Scientist: The target is a tetratricopeptide repeat group 5 domain-containing protein from a marine sediment metagenome, possibly just one domain of it: MPNLTEQKRKANELRKAGNCKEALLLYRNLWKETGDKFDGAGFLHCLRKLELFDEAIVLADELIVKYPNFQNAFFVLIDSNYS

The starting binder is a nanobody, numbered sequentially along its chain: QVQLVESGGGLVQPGGSLRLSCAASGFTFSFSVMNWYRQVPGQGLEWVTSITLKGGEVYADSVKGRFTVSRDNPKSTVSLQMNSLKPEDTGVYYCMALDFGPFFRLHWGQGTQVTVSS

Folding the sequences together gives this model.
């Protein structure tokens, strides 16, 4: 099992390459183990790109409660679409 | 088309109260996290409070105990009760929606001015 630092590096590489299906598996574990806001942001990005909206809503609720100051960055970091 | 329209701003003395309202249209309001932000003179945009789909309320430390956020899903409104106002609360207050509809959009209102001054 790769350590968390290696899982984070690999998850970020997969996400940037557009492979959200594989990145999601890593981000789910990273969020569970670390609770880190950037791991959560990656997790949310992948859920959105895979159109897993029910899970994305649950995660976004958790992220906003834990990191309220970071919520705008969640959407900007994951999706450049600005309405 | 999406609209968020803030109202209820104004001039109030320190220690006073104001109630802001944000009327929303053009998206499924109950599928959103609603937020209040403020632009304080000489500073960047500052998060004030959020209310989640499930009614969870989160507050910036600077406003805890003084501000209360609420939402009325049938009326598509979010409100901000601001008590014990201080001069540092002065700014333009914006309503912002995290819309979990099919496109996961951010929507911003035009803002309402709050001025706390003697």
């Amino acid at each position: 099992m790769p350590n968390l630092t290696e899982q984070k590096r690999k998850a970020n590489e997969l996400r940037k390459a557009g492979n959200c299906k594989e990145a999601l598996l890593l981000y789910r574990n990273l969020w569970k183990e670390t609770g880190d806001k950037f791991d959560g942001a990656g997790f949310l990005h992948c859920l959105r790109k895979l159109e897993l909206f029910d899970e994305a809503i649950v995660l976004a609720d958790e992220l906003i409660v834990k990191y309220p100051n970071f919520q705008n960055a969640f959407f900007v970091l994951i999706d450049s679409n600005y309405s | 088309q999406v609209q968020l329209v803030e109202s209820g701003g104004g001039l109030v003395q320190p220690g006073g109260s104001l109630r802001l309202s944000c009327a929303a249209s053009g998206f499924t309001f109950s599928f959103s996290v609603m937020n209040w932000y403020r632009q304080v003179p000489g500073q960047g945009l500052e998060w004030v409070t959020s209310i989640t789909l499930k009614g969870g309320e989160v507050y910036a430390d600077s406003v805890k105990g003084r501000f209360t956020v609420s939402r009325d899903n049938p009326k598509s409104t979010v409100s901000l009760q601001m008590n014990s106002l201080k001069p540092e609360d002065t700014g333009v207050y914006y309503c912002m929606a995290l819309d979990f509809g099919p496109f996961f959009r951010l929507h911003w209102g035009q803002g309402t001015q709050v001025t706390v001054s003697s």

Where does it sit?

Colleague: On a helical surface. The target offers a hydrophobic stretch including Ile57, Ile64, Val65 and Phe75, with polar Arg48, Asp61 and Gln71 alongside. The binder's CDR2 lies by Asp61, its CDR3 covers Phe75, and Asn35 in CDR1 hydrogen-bonds to Gln71. All the structures and outcomes here are model predictions, untested by experiment.

Scientist: Take L98G, P102R and L106M in CDR3. Leu98 rests against target Ile64, Gln71 and Phe75, Pro102 grazes target Phe53, and Leu106 lies on Phe75. What happens?

Colleague: The modelled interface improves, making this variant the current lead. Met106 reaches target Asn72 as well as Phe75, Gly98 only brushes Phe75, and Arg102 finds no steady partner. Several other CDR3 contacts disappear, so contacts alone don't explain the gain. Glycine may give the loop room to settle.

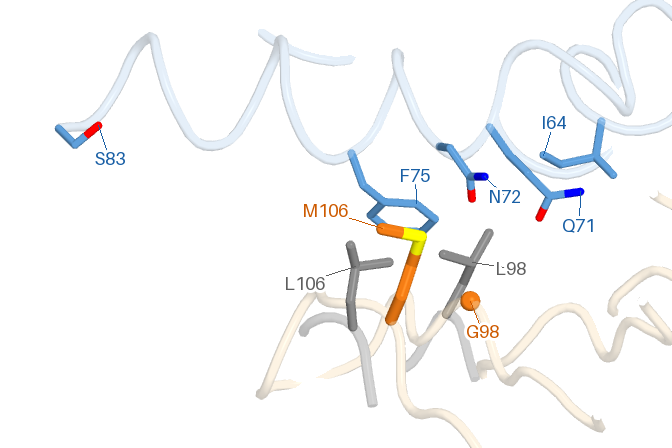
L106M and L98G near target Ile64, Gln71, Asn72 and Phe75, with old side chains gray, new ones orange and target residues blue. Throughout, dashed lines are the polar contacts of just the one model drawn; the text counts only contacts that most of the models share.

Scientist: What about T52V in CDR2? The threonine hydrogen-bonds to target Asp61 and touches Ile64.

Colleague: Predicted binding is stronger, and this becomes the current lead. Valine gives up the hydrogen bond but contacts target Asp61, Ile64 and Val65. It has threonine's shape with a methyl replacing the hydroxyl, which probably suits these largely hydrophobic neighbours.

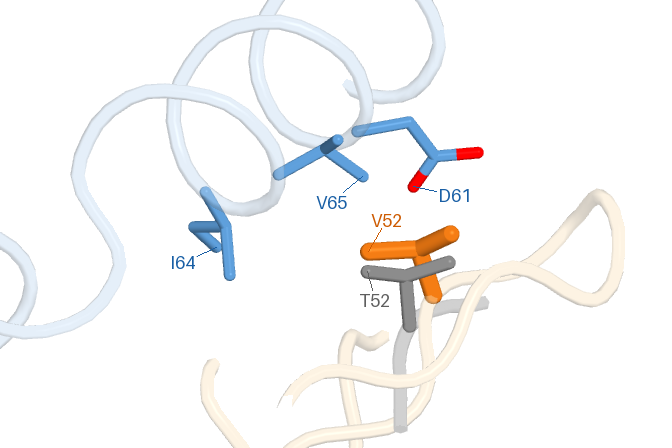
T52V beside target Asp61, Ile64 and Val65.

Scientist: Now V33S and N35D in CDR1, with S50E in CDR2? Val33 leans on target Ile64, Asn35 bonds to Gln71, and Ser50 grazes both.

Colleague: The modelled interface deteriorates sharply, with no reliable placement for the binder. Removing a hydrophobic contact while putting acids close together may be too costly.

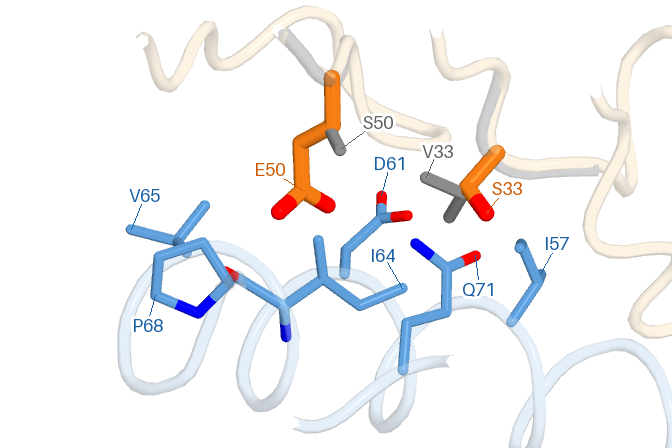
V33S and S50E overlaid on the earlier pose, near target Ile64, Pro68 and Gln71.

Scientist: Suppose we combine K54Y, R102F, F104Q and R105L. Lys54's backbone bonds to target Asp61. In CDR3, Arg102 brushes target Phe53, Arg105 brushes Phe75, and Phe104 sits against Leu44, Arg48 and Phe75.

Colleague: That variant is predicted to bind far more weakly, and its position is uncertain. Trading the well-packed Phe104 for polar glutamine is a plausible cause, though it isn't isolated.

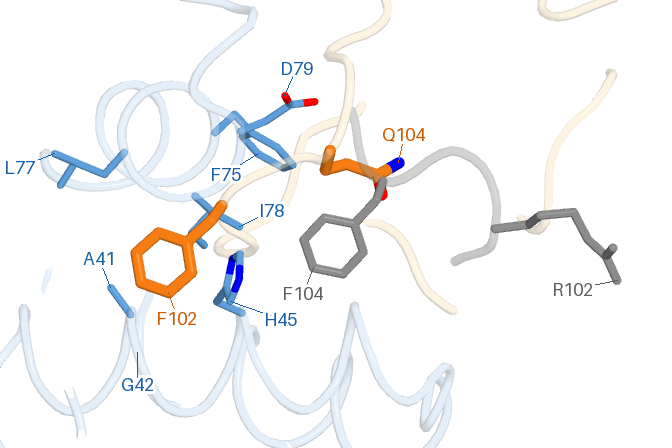
F104Q and R102F overlaid on the earlier pose, near target His45, Phe75 and Ile78.

Scientist: And S50D with F104L? Those replace the serine skimming target Ile64 and Gln71, and the ring on Leu44, Arg48 and Phe75.

Colleague: The pair is predicted to be strongly deleterious, leaving no trustworthy pose. Aspartate may be poorly solvated beside target Ile64, or leucine may fail to replace the flat ring.

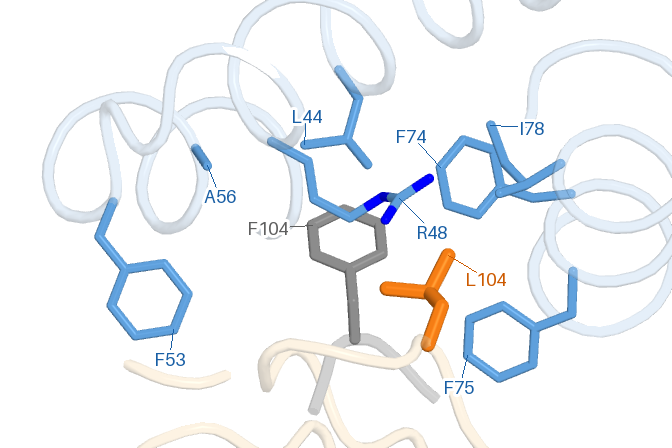
F104L among target Leu44, Arg48, Phe75 and Ile78.

Scientist: How about F31L, K54S, F100L and F104I? Phe31 in CDR1 touches target Phe53, Asp54 and Ile57, and Lys54 has its backbone bond to Asp61. Phe100 spans target Leu44, Ile57, Ala60, Ile64 and Phe75, while Phe104 covers Leu44, Arg48 and Phe75.

Colleague: The modelled interaction gets much weaker. Ser54 adds a hydrogen bond to target Asp61, and Ile104 reaches Ile78. But Leu31 only grazes Ile57, and Leu100, despite a backbone bond to Arg48, keeps only Phe75 as a packing partner. Shrinking these aromatics together probably leaves the hydrophobic surface underfilled.

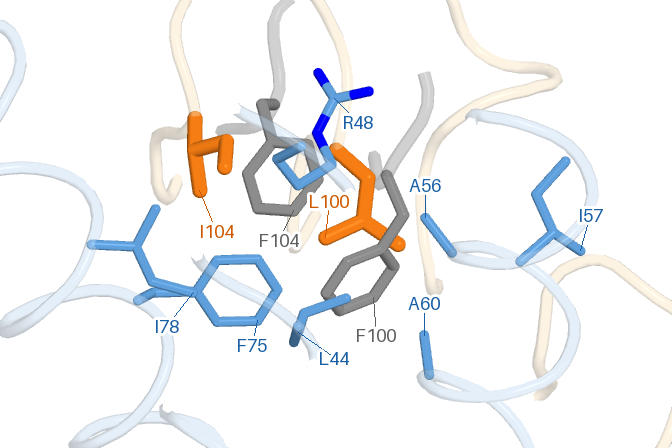
F100L and F104I near target Leu44, Arg48, Ile57 and Phe75.

Scientist: What do N35R and D99Q do? Asn35 bonds to target Gln71, and Asp99 in CDR3 skims Phe75.

Colleague: Predicted binding is much weaker, without a dependable pose. Arginine may be too long for the space where asparagine meets target Gln71, though D99Q could contribute.

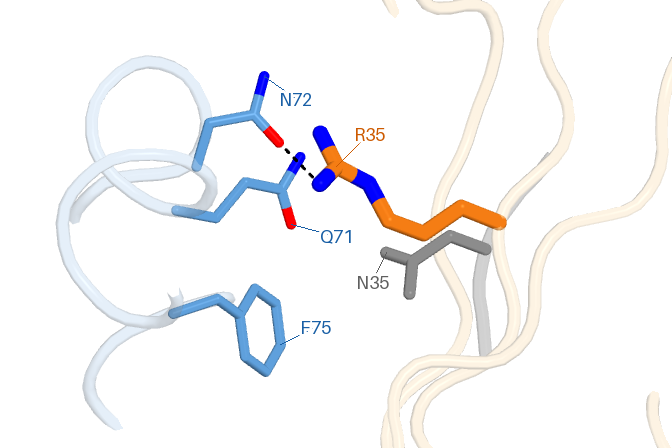
N35R near target Gln71, Asn72 and Phe75.

Scientist: Consider L53T and F103E. Leu53 in CDR2 touches target Ile57 and bonds to Asp61 through its backbone. Phe103 in CDR3 has no lasting contact.

Colleague: This variant is predicted to bind more tightly and becomes the current lead. Thr53 keeps both contacts and adds a side-chain hydrogen bond to target Asp61, plausibly because it offers both a hydroxyl and a methyl. Glu103 still has no steady partner, and its share of the gain is unknown.

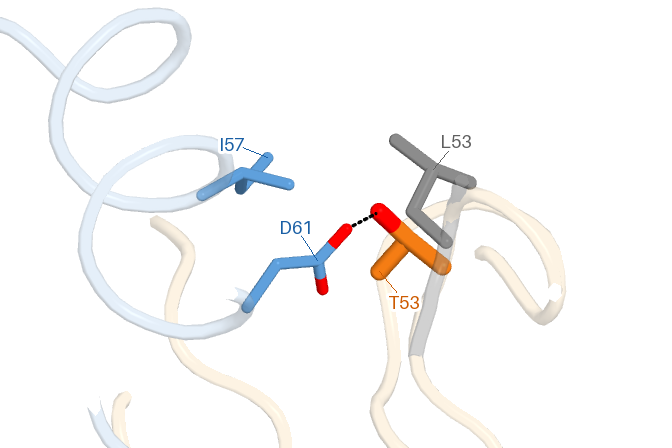
L53T beside target Ile57 and Asp61.

Scientist: Then T53K alone, replacing that threonine between target Ile57 and Asp61?

Colleague: The modelled interaction gets weaker. Lysine retains the Ile57 contact and backbone bond, but loses the side-chain bond and packing with target Asp61. No salt bridge appears, suggesting that a short, well-placed donor matters more here than opposite charge.

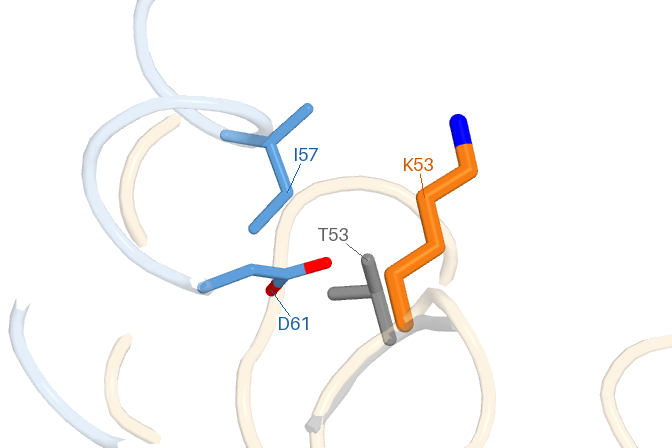
T53K beside target Ile57 and Asp61.

Scientist: And G98I? The glycine makes only glancing contact with target Gln71 and Phe75.

Colleague: It is predicted to be highly deleterious. Isoleucine does pack against both, but the binder's Phe31 and Thr53 leave target Ile57, and its Met96 leaves Gln71. Bulk here seems to shift the binder, consistent with the earlier gain when Leu98 gives way to glycine.

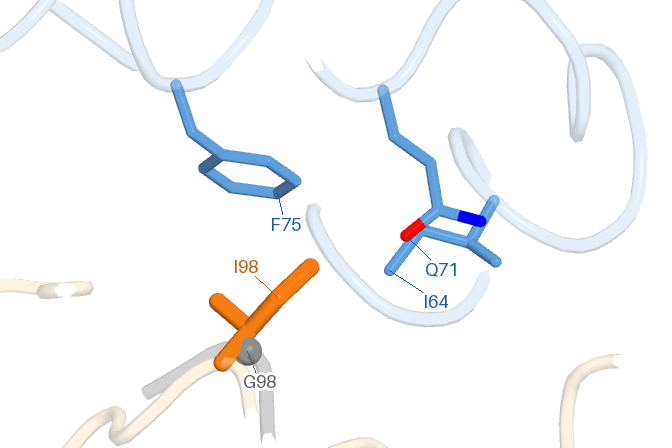
G98I near target Ile64, Gln71 and Phe75.

Scientist: What about F31L, K54S, G56E and R105K? Phe31 touches target Ile57, Lys54's backbone bonds to Asp61, Gly56 in CDR2 has no regular partner, and Arg105 grazes Phe75.

Colleague: The modelled interface improves, and all these mutations enter the current lead. Leu31, Ser54 and Lys105 preserve the old contacts. Glu56 now lies against target Val65, presumably through its methylenes, and the binder's Gly101 gains a backbone bond to target Arg48. Either might help, but no mutation can be credited individually.

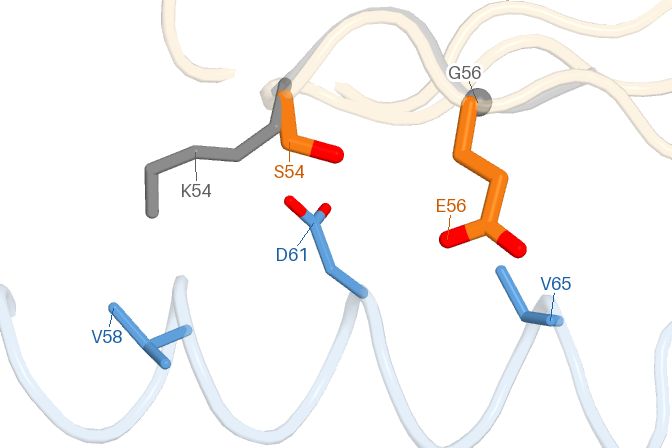
K54S and G56E near target Val58, Asp61 and Val65.

Scientist: Try E56Q, F100D, R102Y and F104E. Glu56 touches target Val65, and Phe100 contacts Leu44, Ala60, Ile64, Gln71 and Phe75. Arg102 now rests on target Phe53 with a backbone bond to Arg48, and Phe104 meets Arg48, Phe75 and Ile78.

Colleague: Predicted binding is far weaker, and no convincing pose emerges. The likeliest reason is that acids replace both rings on a hydrophobic patch, where shedding their water is expensive.

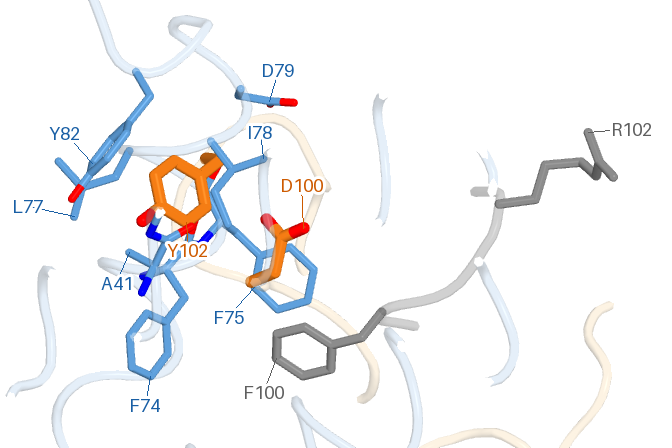
F100D and R102Y overlaid on the earlier pose, near target Phe74, Phe75 and Ile78.

Scientist: What does F104D do by itself? The ring lies against target Arg48, Phe75 and Ile78.

Colleague: The variant is predicted to bind more weakly. Aspartate merely brushes target Arg48, Phe74 and Phe75, and the binder's Gly101 and Arg102 lose their backbone bonds to Arg48. The ring apparently both fills space and steadies the loop, which a nearby opposite charge doesn't make up for.

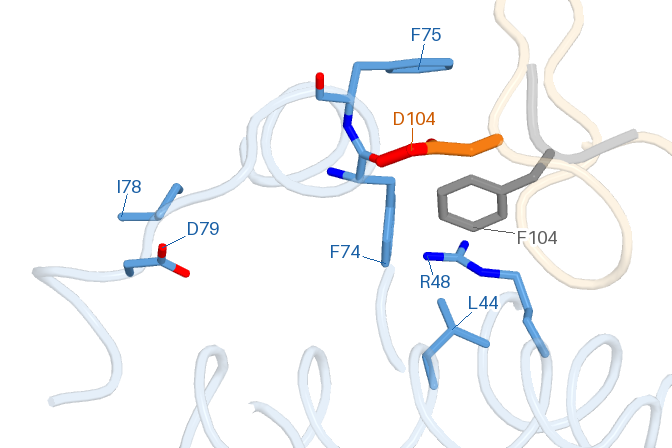
F104D near target Arg48, Phe74, Phe75 and Ile78.

Scientist: Now T53L, E56M, R102K and F104L? Thr53 engages target Ile57 and Asp61, Glu56 meets Val65, Arg102 meets Arg48 and Phe53, and Phe104 meets Arg48, Phe75 and Ile78.

Colleague: The modelled interface deteriorates markedly. Met56 and Leu104 keep the old partners, with Leu104 also reaching target Asp79. However, Leu53 retains only its backbone bond to target Asp61, and Lys102 has no stable contact. Loosening both CDR2 and CDR3 may explain it.

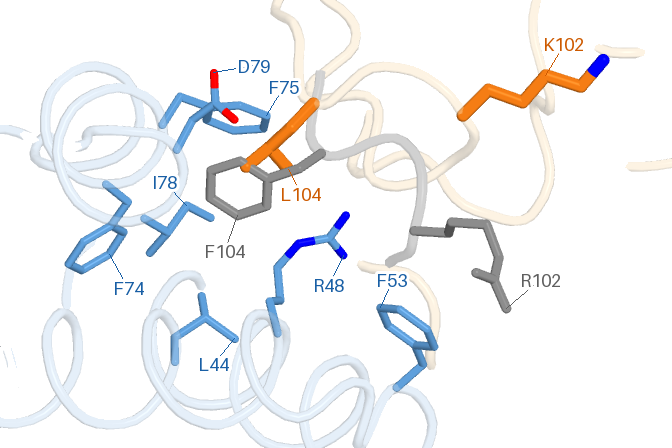
F104L and R102K near target Arg48, Phe53, Phe75 and Ile78.

Scientist: How do V33L, N35E and V52L fare? Both valines touch target Ile64, Val52 also meets Asp61 and Val65, and Asn35 bonds to Gln71.

Colleague: The modelled interaction gets far weaker, and the binder can't be placed with confidence. Each side chain grows longer, so crowding is a reasonable guess, as is the new charge beside target Gln71.

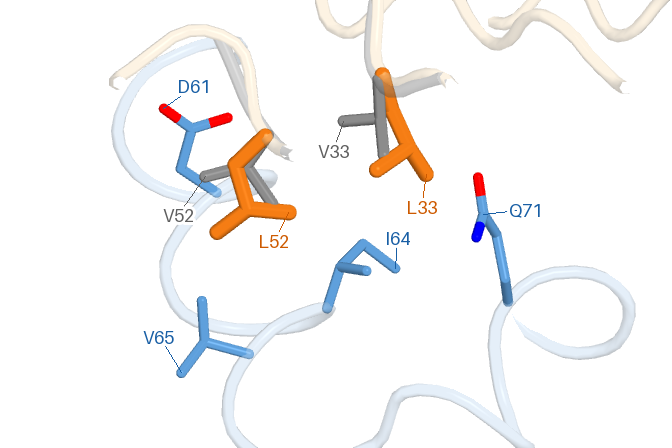
V52L and V33L overlaid on the earlier pose, near target Asp61, Ile64 and Val65.

Scientist: And S50I, F100L and R102Y? Ser50 skims target Ile64 and Gln71, Phe100 spreads across Leu44, Ala60, Ile64, Gln71 and Phe75, and Arg102 contacts Arg48 and Phe53.

Colleague: Together they are predicted to be about neutral, so the current lead stays. Ile50 packs against target Ile64 and Pro68. Leu100 touches Ile57, Ala60 and Phe75, and both it and Tyr102 bond to target Arg48 through their backbones. Gains may offset losses, but leucine at 100 appears tolerable in this company.

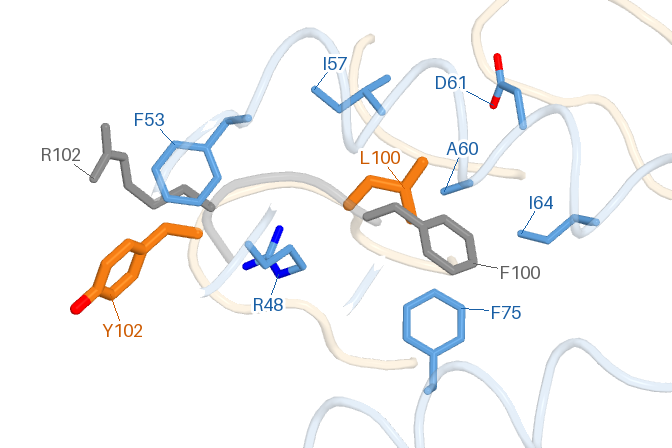
F100L and R102Y near target Arg48, Phe53, Ile57 and Phe75.

Scientist: What about S50K, S54Y and F104L? Ser50 grazes target Ile64 and Gln71, Ser54's backbone bonds to Asp61, and Phe104 lies on Arg48, Phe75 and Ile78.

Colleague: The variant is predicted to bind much more weakly. Lys50 bonds to target Gln71 and the Pro68 backbone, Tyr54 adds packing on Asp61, and Leu104 keeps the ring's partners. Yet the binder's Asn35 and Met96 both lose target Gln71. Lysine may displace them, though the other mutations could also be responsible.

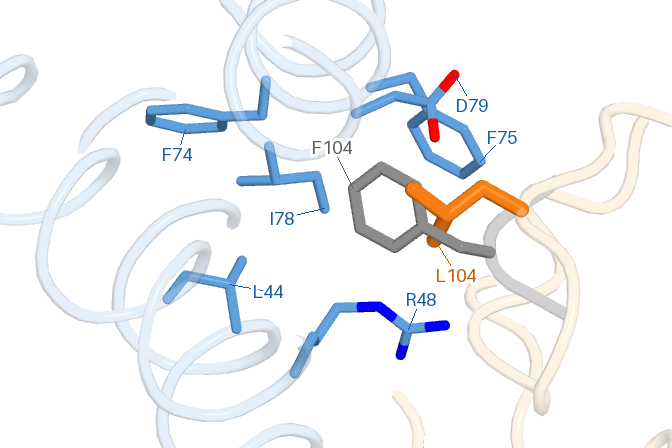
F104L near target Arg48, Phe75 and Ile78.

Scientist: Which design comes out best overall?

Colleague: The current lead, carrying F31L, T52V, L53T, K54S, G56E, L98G, P102R, F103E, R105K and L106M. Its modelled interface is confident, and predicted binding is far stronger than at the start. Its sequence is: QVQLVESGGGLVQPGGSLRLSCAASGFTFSLSVMNWYRQVPGQGLEWVTSIVTSGEEVYADSVKGRFTVSRDNPKSTVSLQMNSLKPEDTGVYYCMAGDFGREFKMHWGQGTQVTVSS

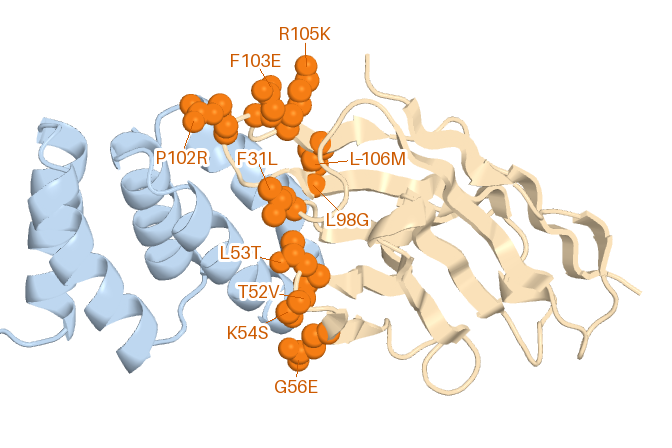
The final complex, with the target pale blue, the binder pale orange and side chains that differ from the start as orange spheres.

Scientist: So what does this target want from a binder?

Colleague: The predictions favor hydrophobic cover around target Phe75, supplied by the binder's Phe100, Phe104 and Met106. Every variant replacing Phe104 fares worse, although only aspartate is tried alone. They favor glycine at binder position 98, and the retained CDR3 backbone bonds to target Arg48 probably help hold the loop.

Around target Ile64 and Val65, they favor compact hydrophobic side chains, with valine at binder position 52 and, less certainly, 33. Target Asp61 suits a short hydrogen-bond donor such as Thr53, supported by CDR2's backbone, while the binder's Asn35 pairs with target Gln71.

Avoid bulk at binder position 98, lysine at 53 and acids in place of the CDR3 rings. Charges at 35 or 50 also look unfavorable, though that evidence comes only from combined mutations.